# Side-chain changes in a minibinder against a thermonuclease family protein

The target was a thermonuclease family protein from Victivallis vadensis.

Target sequence: MLWIHDGDTVSVAAPNGLWFKVRLWGVDAPELDQPGGRDSMMALIRLVGRKQVTIDIKDRDRYGRLVGVIIYRKKDINLEMLKLGQAWYYKQYAPKQKSYAEAEAEAREKRRGLWSESDPVAPWEWRKQQRQKKKPDTPKMERPAGELVKPAA

Starting binder sequence: QGVRFNLQNIYLLQFILEQSPELAEEFKRQTGKDPRELTKEDIEIARRIIKAYEKKHGVEFLYFSDQ

Predicted complex (target, then binder):
Amino acid sequence: MLWIHDGDTVSVAAPNGLWFKVRLWGVDAPELDQPGGRDSMMALIRLVGRKQVTIDIKDRDRYGRLVGVIIYRKKDINLEMLKLGQAWYYKQYAPKQKSYAEAEAEAREKRRGLWSESDPVAPWEWRKQQRQKKKPDTPKMERPAGELVKPAA
Amino acid sequence: QGVRFNLQNIYLLQFILEQSPELAEEFKRQTGKDPRELTKEDIEIARRIIKAYEKKHGVEFLYFSDQ
């Protein structure tokens, strides 16, 4: 079973009752509480909701979360999110994905989804702004050298 | 089923081995490694350990692509 949290994060329920999160590889979607976040989530729901998909795992993040590409009927769904203007290409993480860069560039040129707004805030910038206003909700925060941070869950 | 994976993926194998102390301990007993040290040369050992665990406990961790 697949549960969609936002435009770049899903949960998978395993047959044995285990469930775990998978982050979409190579893209970064608006946070659910960010402008465009609900539209991005709904776009992913329309692309993969109630469908049989394959997940091609590419990596694990520092918190042990699987990072992958969702495949439906031989289509790269992460790429489709970029084509729809519902996520950013995250080139720092996937620096050689020309198809992702091109899909984002086309969505920007055609003013699709997020790009229909004049100055959308990137999710990594949004997360930085939210951390400056409150304590982080995610275990992604890096520990400075010589300082302790709360353990991640 | 709704979601399928490729069981030859080292990140997926590492993740599964970490889900139970029994799996992690058996992997360490056979290879001397913690699951995070798993490399491509350990794929077949890891697969055997996971399959034996699934059979022993009557469970499945994931559905796999039949490509």

All structures and binding outcomes described here were predictions, with no laboratory measurement behind them.

## V3L+Q19R

The first variant, V3L+Q19R, was predicted to bind worse than the starting design. Binder Val3, on a β-strand, had nestled among target Leu2, Val12, Val53 and Ile55, while Gln19, on the binder's first helix, lay against target Leu18. The variant could not be placed reliably on the target, so neither change could be singled out.

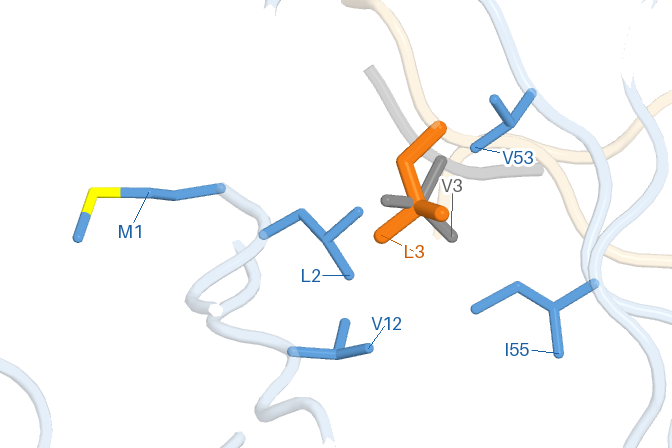
V3L is shown with the old side chain in gray, the new one in orange, and target residues including Leu2, Val12, Val53 and Ile55 in blue. Only one of the repeated predictions is pictured each time, with dashes for its possible hydrogen bonds; the description keeps to bonds found in a majority of the models.

## G2I+E60I

G2I+E60I left predicted binding about the same and was not kept. Binder positions 2 and 60 retained their hydrogen bonds to target Val53 and Asn16, respectively, and position 60 still touched target Pro15. Both bonds joined main-chain atoms, which may explain their indifference to the new side chains.

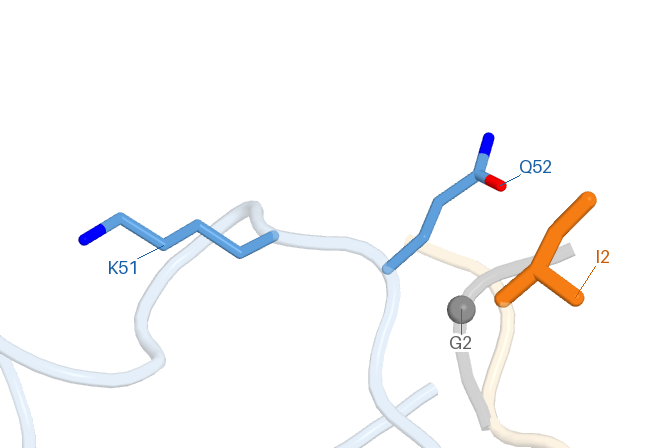
G2I is shown beside target Lys51 and Gln52.

## N9M+Y11F

Predicted binding was far weaker with N9M+Y11F. Binder Asn9 had hydrogen-bonded to the backbone of target Ile57, and binder Tyr11 had lain along target Ile57 through Arg60. Removing the amide, the hydroxyl or both may have been costly, but no dependable model of the complex emerged to distinguish these possibilities.

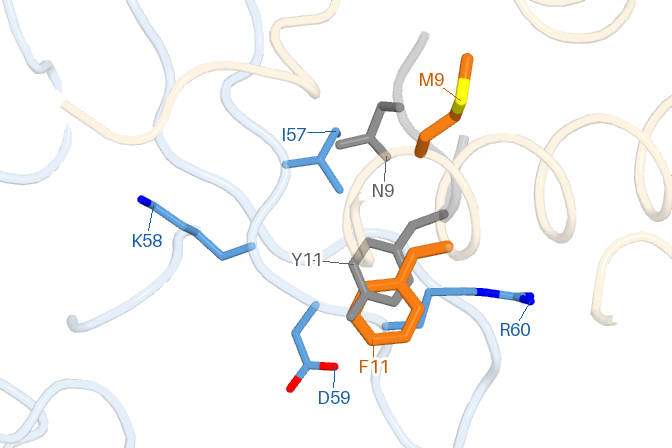
N9M+Y11F is shown with target Ile57, Lys58, Asp59 and Arg60.

## E60P

E60P was predicted to stabilize the complex greatly, and this variant became the working design. The binder's loop residue kept its contact with target Pro15 but lost the backbone hydrogen bond to Asn16. Binder Leu12, Val59 and Leu62 gained contacts with target Ile57, Pro15 and Ala14, respectively. Proline restricts backbone rotation, and it may have held the loop in a shape whose better packing outweighed the lost bond.

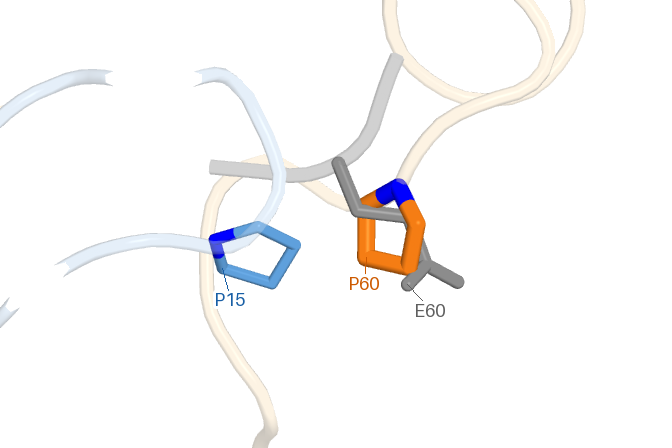
E60P is shown next to target Pro15.

## F5L

The F5L variant was predicted to bind worse than the working design. From the binder's strand, Phe5 had reached target Val12, Phe20, Ile55 and Ile57. Leucine reached only the isoleucines, and binder Leu12 lost touch with target Ile57. The smaller side chain apparently could not span this hydrophobic patch.

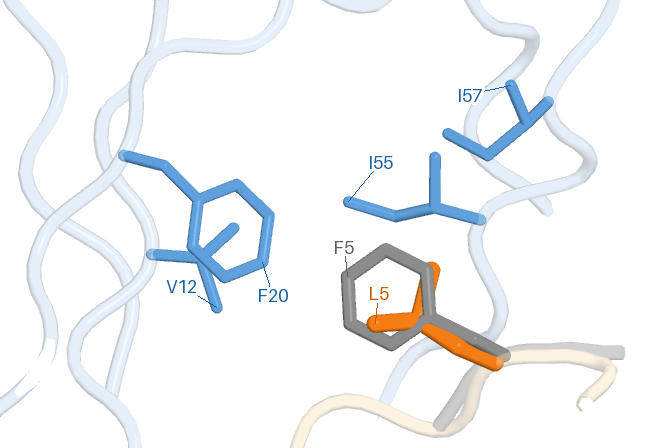
F5L is shown among target Val12, Phe20, Ile55 and Ile57.

## V59Q

V59Q was predicted to be tolerated, without benefit, and was set aside. In the binder's loop, valine had touched target Pro15 and Asn16, whereas glutamine touched only Asn16. That particular contact with Pro15 therefore seemed dispensable.

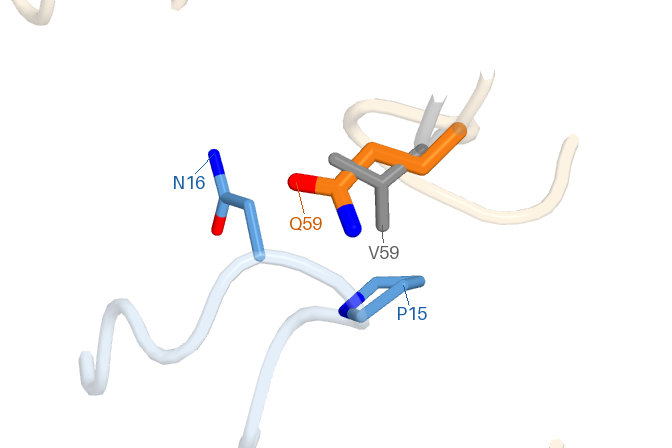
V59Q is shown with target Pro15 and Asn16.

## F15L

F15L was predicted to be severely damaging. On the binder's first helix, leucine met the same target residues as phenylalanine had: Phe20, Arg60 and Leu66. Nearby, binder Tyr11 replaced Leu12 against target Ile57. These contacts hardly explained so large an effect, although a flat aromatic ring may fit this surface more closely than a branched chain.

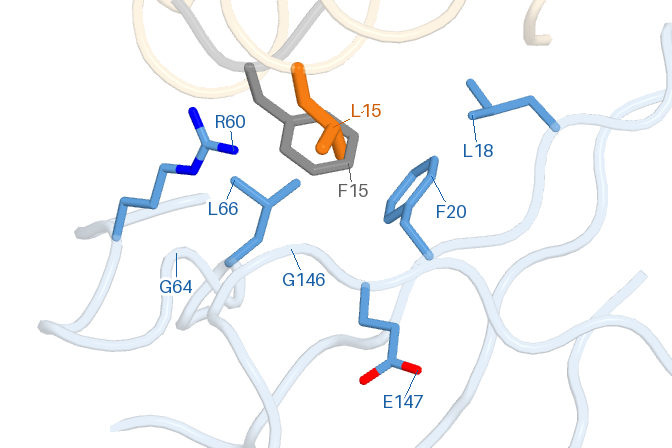
F15L is shown near target Phe20, Arg60 and Leu66.

## V3L

On its own, V3L was predicted to destabilize the complex. Binder Leu3 still touched target Leu2, Val12 and Ile55 but lost valine's packing against Val53. Valine's compact, β-branched shape, well suited to strands, probably fitted better.

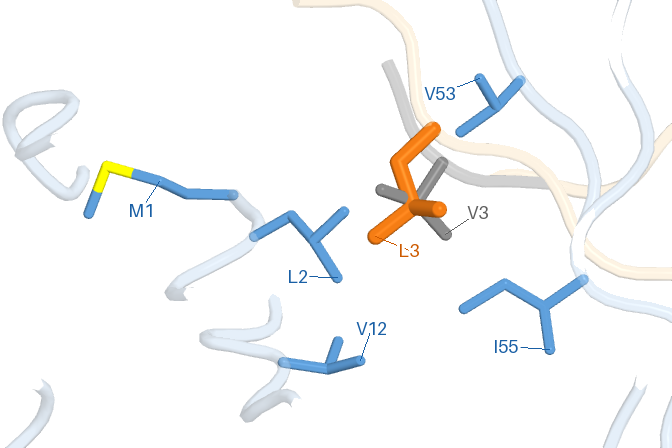
V3L is shown among target Leu2, Val12, Val53 and Ile55.

## V3M+F15Q

With V3M+F15Q, predicted binding was much weaker. Binder Met3 retained valine's partners, while binder Gln15 stayed against target Phe20 and Leu66 and formed hydrogen bonds to Arg60 and the Gly64 backbone. Binder Pro60 and Tyr63 both parted from target Pro15. The new bonds may not have repaid the cost of burying a polar amide, though the methionine could also have contributed.

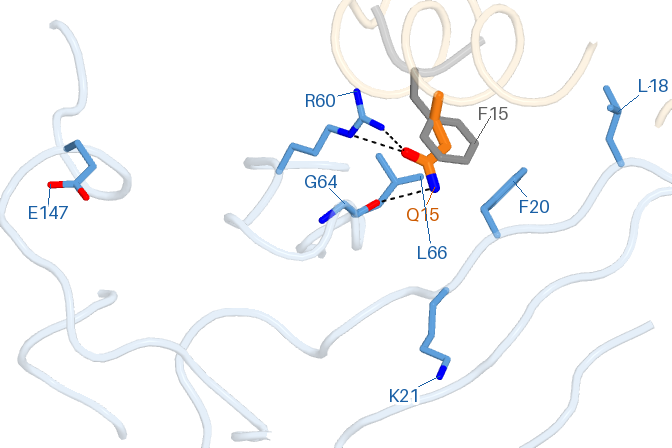
F15Q is shown with target Phe20, Arg60, Gly64 and Leu66.

## Q14F

Q14F was predicted to bind worse. Gln14, on the binder's first helix, had only grazed target Arg60. Phenylalanine rested against it, and binder Phe15 gained a contact with target Leu18. The added contacts did not explain the decline.

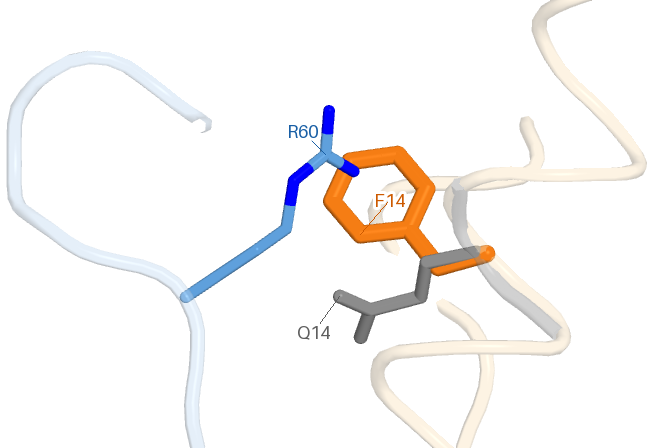
Q14F is shown beside target Arg60.

## E44A+P60K

E44A+P60K was predicted to destabilize the complex greatly. Position 44, on the binder's third helix, made no lasting target contact in either form. Binder Lys60 restored the backbone bond to target Asn16, but binder Val59 lost target Pro15 and Asn16, and binder Arg36 approached the like-charged target Arg60. Losing proline was the likelier cause, although it was not isolated.

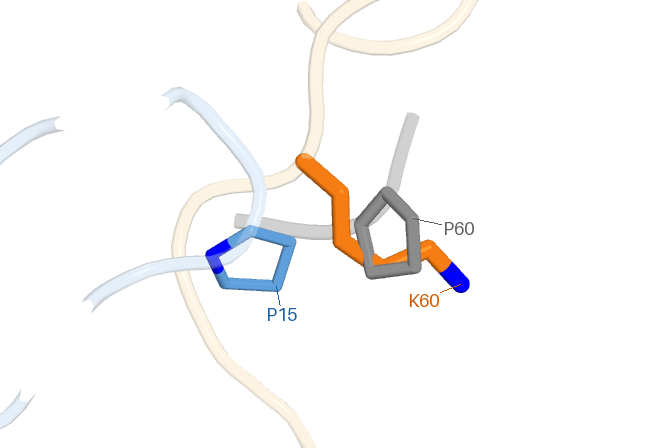
P60K is shown next to target Pro15.

## F15V

Predicted binding became far weaker with F15V. Binder Val15 still met target Arg60 and Leu66 but fell short of Phe20, and binder Leu12 again left target Ile57. Together with the leucine result, this suggested that position 15 needed the ring's size and shape as well as its hydrophobicity.

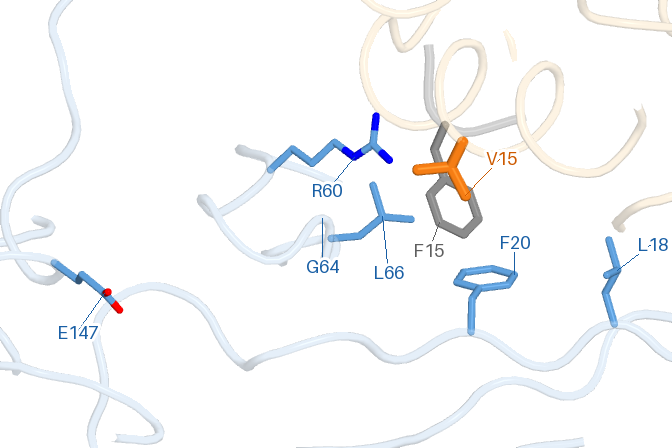
F15V is shown near target Phe20, Arg60 and Leu66.

## R4Y+Q19N

R4Y+Q19N was predicted to bind better, and both changes joined E60P in the working design. Binder Tyr4 preserved the strand's backbone bonds to target Val53 and Ile55 and added packing against Gln52. The shorter binder Asn19 only brushed target Leu18, while binder Tyr53 gained a contact with target Asn16. Tyrosine's broad ring and preference for strands offered one explanation, but the effects of the two changes could not be separated.

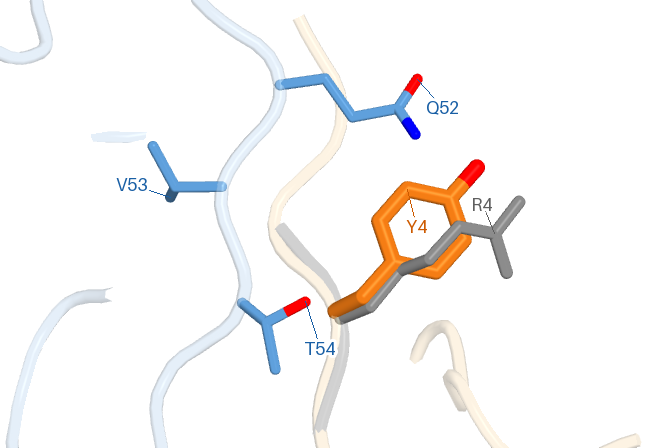
R4Y is shown with target Gln52, Val53 and Thr54.

## N9S

N9S was predicted to be advantageous and was carried forward. In the loop following the binder's strand, serine touched target Ile57 and hydrogen-bonded to its backbone, just as asparagine had. Binder Gln1 also gained a bond to the backbone of target Val48. The smaller polar side chain may have let the strand settle more favorably.

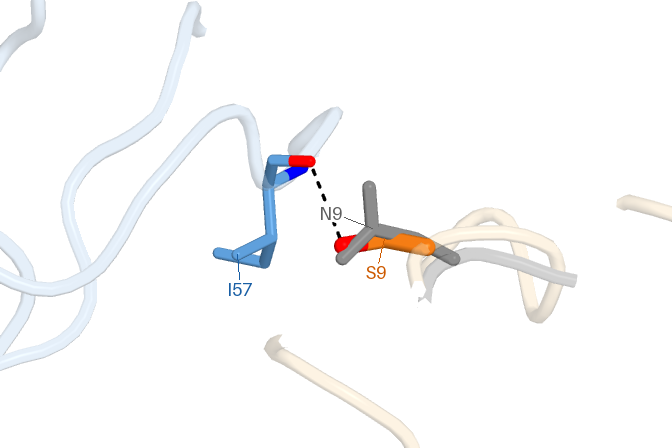
N9S is shown beside target Ile57.

## F5Y+N19Q

F5Y+N19Q was predicted to bind far worse than the updated working design. Binder Tyr5 kept target Phe20, Ile55 and Ile57 but lost Val12, and binder position 19 loosened its contact with target Leu18. Binder Gln1 and Tyr53 also lost contacts. A hydroxyl may have been unwelcome in the hydrophobic patch, although the return to Gln19 could have shared the blame.

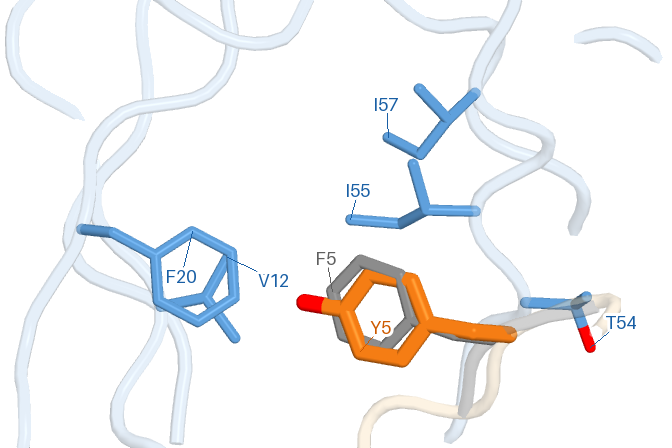
F5Y is shown among target Val12, Phe20, Ile55 and Ile57.

## N19Q+Y63E

The pair N19Q+Y63E was predicted to be highly damaging. Binder Gln19 still lay against target Leu18, but Glu63 in the binder's loop scarcely reached target Pro15, and binder Tyr53 and Leu62 lost target Asn16 and Ala14, respectively. Aromatic rings pack well against proline, so glutamate was plausibly a poor substitute. However, N19Q was common to this variant and the previous one and could have harmed both.

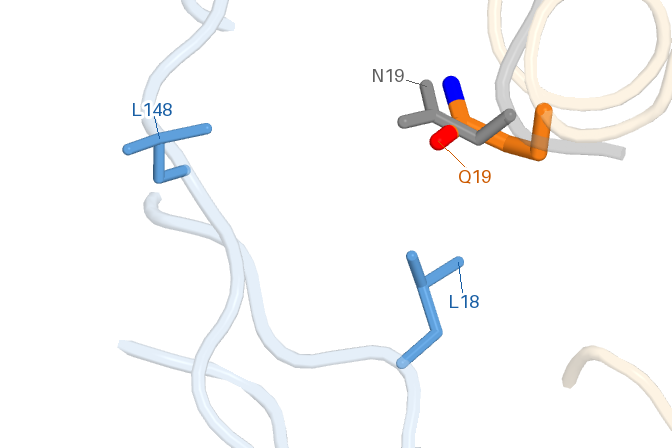
N19Q is shown with target Leu18 and Leu148.

## G2I

G2I alone was predicted to be roughly neutral and was not adopted. Binder Ile2 lost glycine's backbone bond to target Val53 and merely skimmed Lys51, Gln52 and Val53. A new contact between binder Tyr4 and target Thr54 may have compensated.

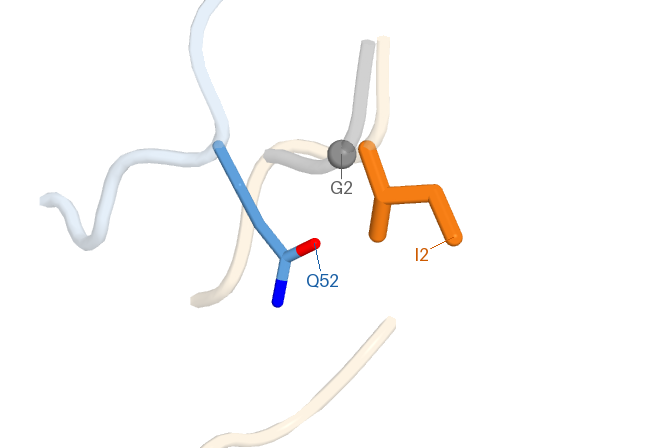
G2I is shown beside target Gln52.

## F61S

F61S made predicted binding much weaker. Phe61, in the binder's loop, had rested on target Leu18, whereas serine made only glancing contact with target Pro15. Binder Val59 and Tyr63 also lost target Asn16 and Pro15, respectively, suggesting that the ring had both covered a hydrophobic surface and supported the loop.

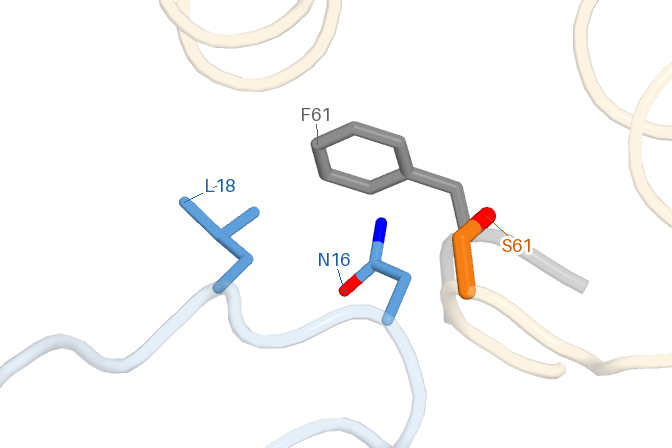
F61S is shown near target Asn16 and Leu18.

## The final design: R4Y+N9S+Q19N+E60P

The best design carried R4Y+N9S+Q19N+E60P and was predicted to bind far better than the starting design, with a confidently modelled interface.

Final binder sequence: QGVYFNLQSIYLLQFILENSPELAEEFKRQTGKDPRELTKEDIEIARRIIKAYEKKHGVPFLYFSDQ

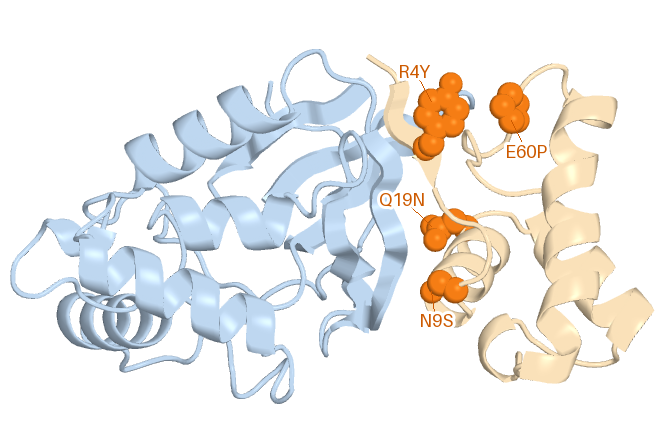
The final complex is shown with the target in pale blue, the binder in pale orange, and the side chains changed by R4Y+N9S+Q19N+E60P as orange spheres.

The predictions favored a binder strand paired with target Val53 and Ile55, with compact Val3 and aromatic Phe5 filling the adjacent hydrophobic patch, followed by a small hydrogen-bonding residue at position 9. Binder Tyr4 and Asn19 were favored as a pair. On the binder's first helix, position 15 called for phenylalanine against target Phe20, Arg60 and Leu66. The binder's loop did best with Pro60 and aromatic Phe61, and possibly Tyr63, covering target Pro15 and Leu18, while binder positions 2 and 59 were more permissive.

The predictions argued against smaller or more polar replacements for the binder's interface phenylalanines, leucine at position 3 and phenylalanine at position 14. Overall, they appeared to reward well-fitted nonpolar packing more consistently than additional hydrogen bonds.